Scientist: A phenylalanine sits on a strand at the binding site of our target, a SapC family protein from Gammaproteobacteria.

The target is: MTKHMMLNNVYHKDTKVITHYGAQYGDAQASVLAFPSEFIELQKHYPIFFRRDGESDDYQCSVLLGLEKNENLFLDASYPSGWKADYVPAILNKGPFLIGFQQPNHSEEKNAVIHIDMNHPKVSESEGQPLFLSHGGNNPYLNHISSCLTVIDSGLEMQADMFKQFLMFNLIEPVNIEFELSNGEKRRLRGNYTIHEEKLAALSASELHTLNKYGYLQLAFAVVASMTNVRKLINLKNLQLSQ

The starting nanobody, numbered sequentially along its chain, is: QVQLQESGGGLVAAGGSLRLSCAASGNTSRIKATGWYRQAPGKERELVASITSDGSTDYADSVKGRFTISRDNAKNTVYLAMASLKPEDTAVYYCAALVALFSDDDFIPSPYKIYWGQGTQVTVSS

Predicted starting complex, target first:
């Protein structure tokens, strides 16, 4: 649990990270956290939902990757990356990496430092991307990881204000999705929220300006557009069932 | 956000004892594990001991039988009791907390962040 280490070009000289996706690496998750900073990329492939945190009752963002527990319909070993889309949600794309916060002294700003979970199934000494080049410099792969972690962090920073405005304008509504699979099995997705399309369409000029000022109007439309991806998931599942 | 403050370091003779404290403040309800790490001059920071929110403990081999990690939930404080100290235990000792971003549920697991304290110096004289 606590084999988390600061990334270090001496200690991790021979450390590599597997960048291929698969269930054996822990990627078989039916839903994962999503962040407003990536909605534009996510809406192309995944349904974006809102959910309430069970303790704080605050809203959080998620994407649906499968229709039952431990199912990820985008995992496909026939693809070079193992992932059946051209954008991977940042929470998975970050792999074994996470941000740690370090204070250089007790009265100063905190430093964000990349950490690695050395027990993560993608950590290896024999397979994957090296983290550092032979002379000790950073592999450009680390720039990608830093970008993924920034997507997560910046999205978390904007999320509270985004939801405050969505709630102020009554734009959030519960949604239940019911469907039948080709094998006759009936499914219901519960506990999700989405953008209220009729209220979005009825916003006043002043309300539109407020949402647009911080880019939240674009994000609301991204959530709406993402809902067509529910049918894509059902089709992928039915294709899987016919094989 | 979580803030951690270490205390209890100092100079001690070989064979002596010290107790380090790590006081947590802020959003402490989501701390899933707290660990003590140490970094000696010229060496990498290493895990010394950890305790999970359910009370499970783990120790580095070099300190088993000499160090004990414990937690006082009422004070949000984690302790490292160090006995039979050796000169090779000389290091800056850091407390770190593994914190869940959200409440865990069975459907969407929470990712984590790590928060570090500023460290406390332990020097063991021979």

Colleague: That is the target's F101, whose backbone pairs with the binder's around the end of CDR3. All structures and outcomes here are computed, not measured.

Scientist: Does T28V/K113L/I114L cost us any binding? Binder T28 has no steady contact, K113 touches target F101 and salt-bridges D153, and I114 lies against target H4, L98 and H115.

Colleague: No, predicted binding rises greatly, and this mutant becomes the parent sequence. L113 rests on target I99 and F101, L114 keeps the backbone pairing, and V28 stays free. Binder D105 also gains a salt bridge to target R51. Leucine may suit that hydrophobic strand better than lysine, though no replacement is tested alone.

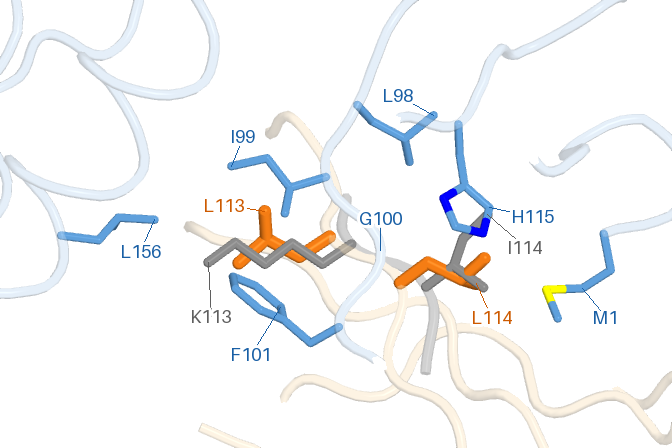
I114L and K113L, with old side chains gray, new ones orange, and target residues including I99, F101 and H115 blue. Each close-up shows one of several predicted models, with close polar atoms joined by dashes; the text counts only contacts that most of the models share.

Scientist: Where does A33S/S103A/D106E stand? Binder A33 has no steady partner, S103 hydrogen-bonds to target D53 and G54, and D106 grazes target K69.

Colleague: Level with the parent sequence in the predictions, so it isn't kept. A103 retains only the backbone bond to target D53, suggesting the hydroxyl is dispensable.

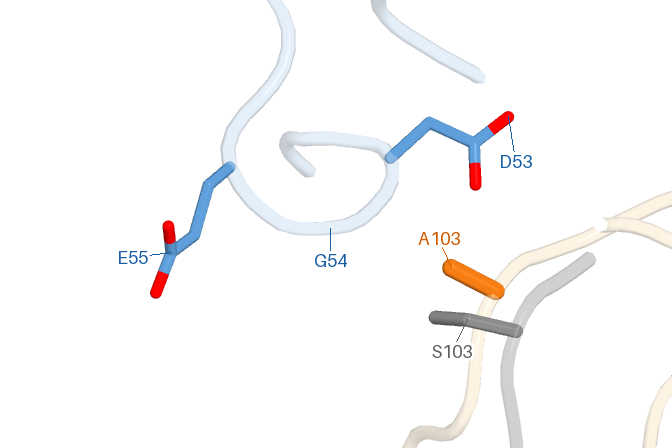
S103A beside target D53, G54 and E55.

Scientist: I'm considering ordering S29D/L98S/F102L. Binder S29 brushes target E55, binder L98 meets target H4, and F102 in CDR3 contacts target L33, R52, D53 and Q60. Better or worse?

Colleague: Far worse; predicted binding drops sharply. L102 keeps only target L33 and Q60, S98 hydrogen-bonds to H4, and D29 has no steady contact. Shrinking two hydrophobic side chains probably costs packing.

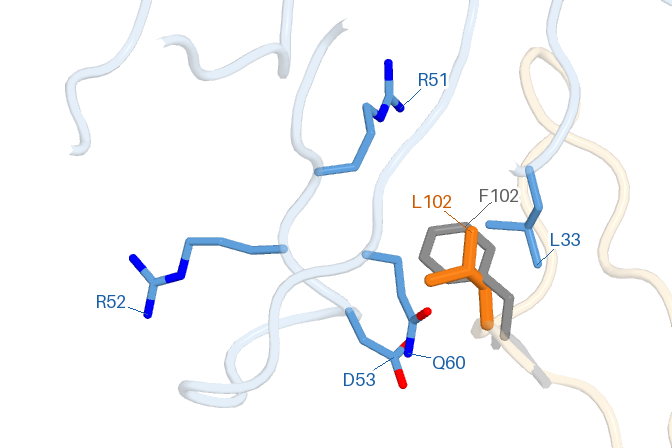
F102L among target L33, R52, D53 and Q60.

Scientist: Does R30H/D58Y/D106E cost anything? In CDR1, R30 salt-bridges target D53 and hydrogen-bonds to S56, while binder D58 and D106 skim target T2 and K69.

Colleague: Yes, modelled binding falls. H30 only hydrogen-bonds to target D53, and Y58 reaches target M1. Losing the charge pair may be responsible.

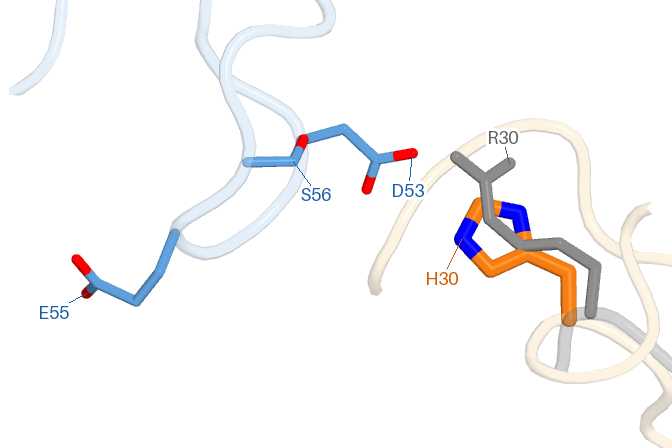
R30H near target D53, E55 and S56.

Scientist: Where does R30Q/D58F/F102Y stand? It changes the same binder arginine and aspartate, plus the ring against target L33 and Q60.

Colleague: Far behind the parent sequence, as computed. Q30 and F58 make no lasting contact, while Y102 adds a hydrogen bond to target Q159 but leaves R52. The missing salt bridge and added hydroxyl could both contribute.

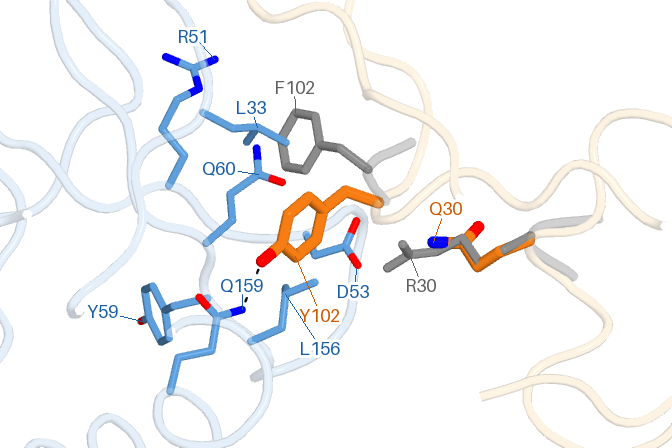
F102Y and R30Q with target L33, D53, Q60 and Q159.

Scientist: Would I108Q/L114I bind better or worse? Binder I108 covers target S31, V32, L33 and R51; L114 pairs with the target strand and touches its neighbour H115.

Colleague: Neither; predicted binding is about the same, and the parent sequence stays. Q108 just grazes target Q29, while I114 regains target H4 and L98. Either both positions are tolerant or the effects cancel.

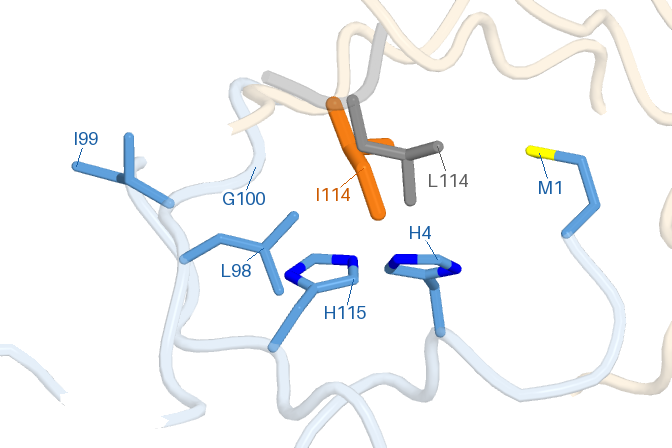
L114I beside target H4, L98 and H115.

Scientist: Is there a cost to D105Y/F107K? In CDR3, D105 salt-bridges target R51, and F107 lies on target A30, S31 and L64.

Colleague: Yes, a large predicted loss. The binder shifts, Y105 scarcely reaches target R51, and K107 has no steady partner. Removing a charge pair and an aromatic contact together may unseat the loop.

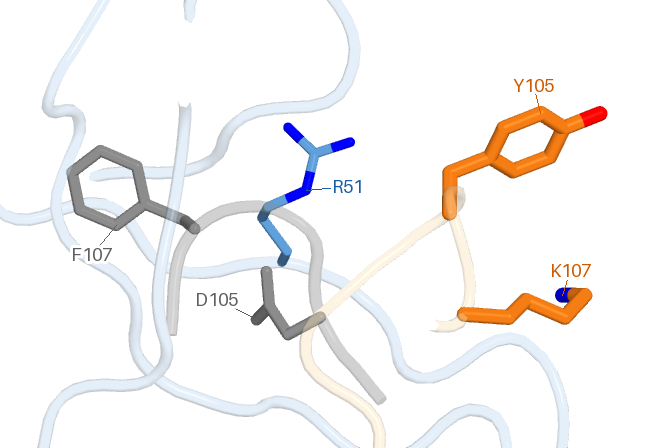
F107K and D105Y near target R51, with the old binder laid onto the new pose.

Scientist: How does D105S/Y115H compare? It replaces that same aspartate and the binder tyrosine resting on target F101.

Colleague: It is predicted to fall far behind. S105 loses the salt bridge, and the new histidine hardly meets target F101. Either loss could matter.

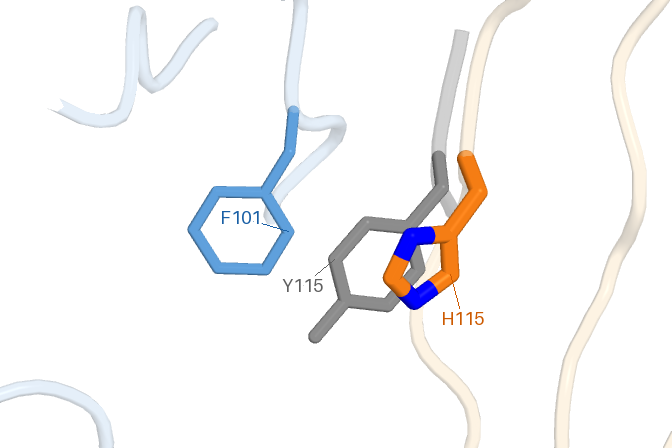
Y115H beside target F101.

Scientist: Would S29N/F102Y be a better or worse order? Binder S29 brushes target E55, and F102 sits among target L33, R52, D53 and Q60.

Colleague: Worse; expected binding drops. N29 has no steady contact, and Y102 again trades target R52 for Q159. Both tyrosine mutants suggest this spot prefers phenylalanine, though neither isolates the replacement.

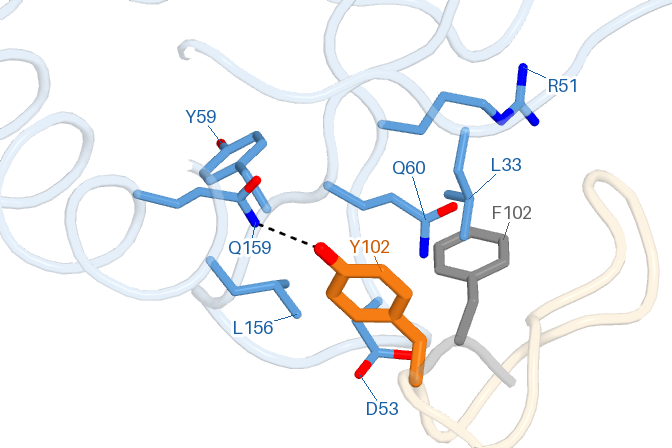
F102Y with target L33, D53, Q60 and Q159.

Scientist: Does P111A/Y115M cost us binding? In CDR3, P111 touches target L33 and I91, and Y115 leans on target F101.

Colleague: No, it gains predicted binding and becomes the parent sequence. A111 keeps target I91, while M115 contacts both F101 and K110. Flexible methionine may fit that surface better, but the alanine could also contribute.

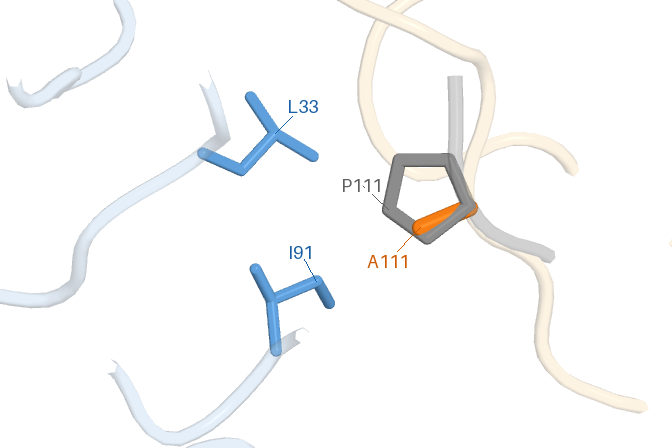
P111A beside target L33 and I91.

Scientist: Where does D104I/L114F stand? Binder D104 has no steady contact, and L114 now touches target M1 and H115.

Colleague: Level in the predictions, so it isn't carried forward. I104 stays free, while F114 adds target H4 and keeps the strand pairing. Those backbone bonds may matter more than which hydrophobic side chain sits there.

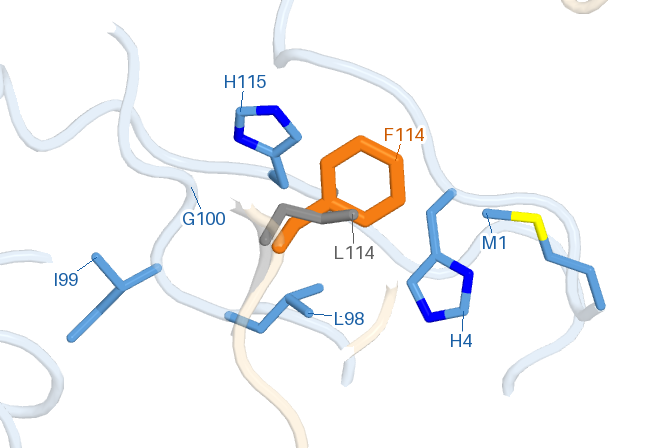
L114F among target M1, H4 and H115.

Scientist: Is A96F/L98M better or worse? At the start of CDR3, A96 grazes target M1 and L98 rests on target H4.

Colleague: Far worse, by prediction. F96 finds no steady partner, M98 hardly reaches target H4, and binder Y37 and S50 lose target M1. The added bulk may disturb how the target's N-terminus sits.

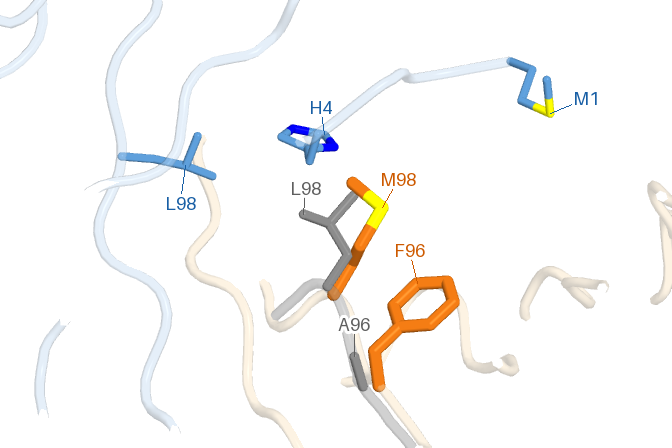
L98M and A96F near target M1, H4 and L98.

Scientist: Do we lose anything with T34D/G35E/D104E? In CDR1, T34 and G35 skim target M1, while binder D104 is free.

Colleague: Yes, computed binding declines. Of the new residues, only E35 even grazes the target, at T2. Binder Y37 and L47 lose target M1 and T2 respectively, so acidic groups may disrupt packing there.

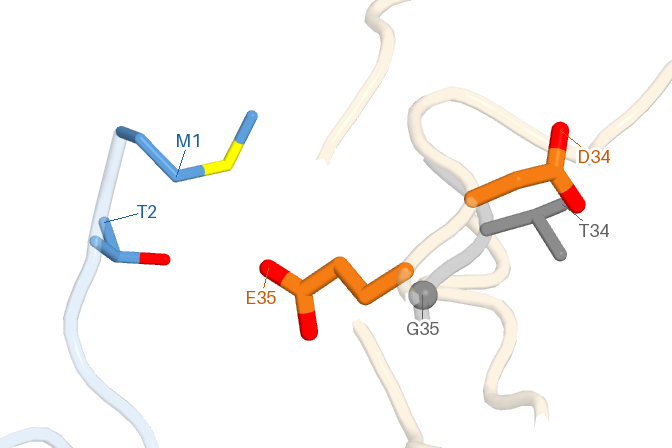
G35E and T34D near target M1 and T2.

Scientist: Where does I108L/P109K land? Binder I108 contacts target V32, L33 and R51, and P109 touches target Q29.

Colleague: Level with the parent sequence, as modelled, so it isn't adopted. L108 adds target S31 and S62, while K109 makes only glancing contacts. This stretch seems fairly tolerant.

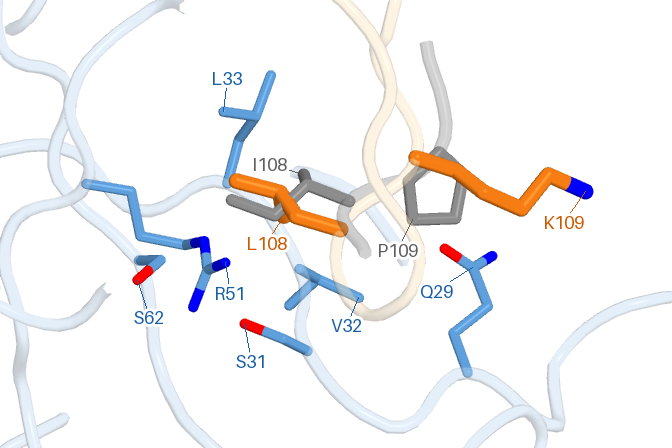
I108L and P109K with target Q29, S31, L33 and R51.

Scientist: If I order D105R/P109L/Y112N, is binding better or worse? Binder D105 pairs with target R51, P109 touches target Q29, and Y112 brushes target L98.

Colleague: Worse; predicted binding drops. L109 gains backbone bonds to target S31 and L33, and N112 remains peripheral. R105 loses target R51, which pairs with binder D106 instead. Reversing the charge may outweigh those gains.

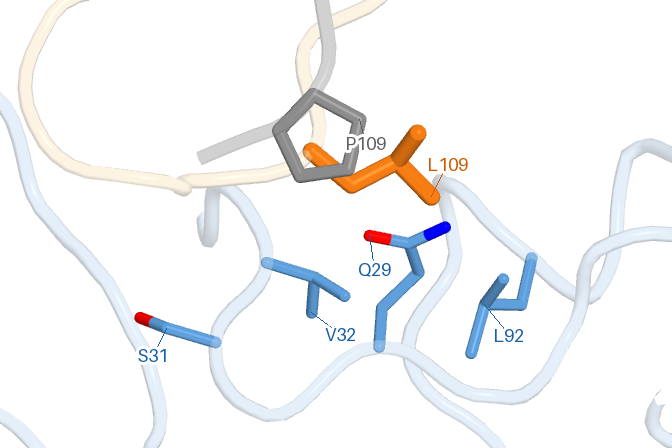
P109L beside target Q29, S31, V32 and L92.

Scientist: Which design comes out best overall?

Colleague: The one carrying T28V/P111A/K113L/I114L/Y115M, predicted to bind far better than the start, with a confidently modelled interface.

Its sequence is: QVQLQESGGGLVAAGGSLRLSCAASGNVSRIKATGWYRQAPGKERELVASITSDGSTDYADSVKGRFTISRDNAKNTVYLAMASLKPEDTAVYYCAALVALFSDDDFIPSAYLLMWGQGTQVTVSS

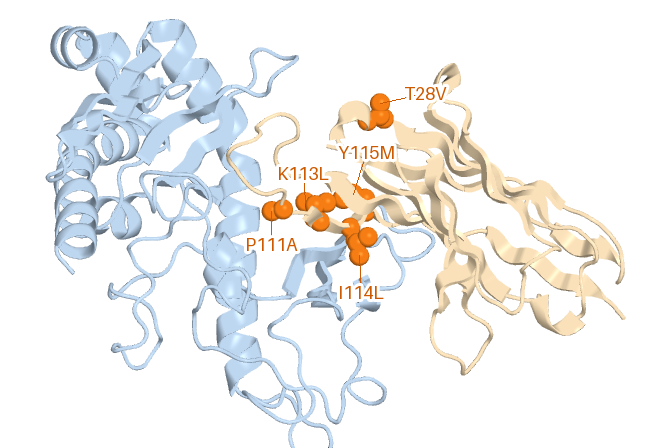
The final complex, with the target pale blue, the binder pale orange, and side chains that differ from the start as orange spheres.

Scientist: So what does this target want from a binder?

Colleague: The predictions favor backbone pairing from binder positions 114 and 116 to the target strand holding I99 and F101, with hydrophobic side chains such as leucine at 113 and methionine at 115. They also favor keeping binder L98 against target H4, F102 against target L33 and Q60, and two salt bridges: binder R30 to target D53 and binder D105 to target R51. Binder positions 103 and 108 look tolerant, and 114 accepts several hydrophobic shapes.

Because the replacements come in groups, each preference is an inference. Still, the predictions argue against breaking those charge pairs, putting leucine or tyrosine at binder position 102, or crowding the target's N-terminus with bulky or acidic side chains.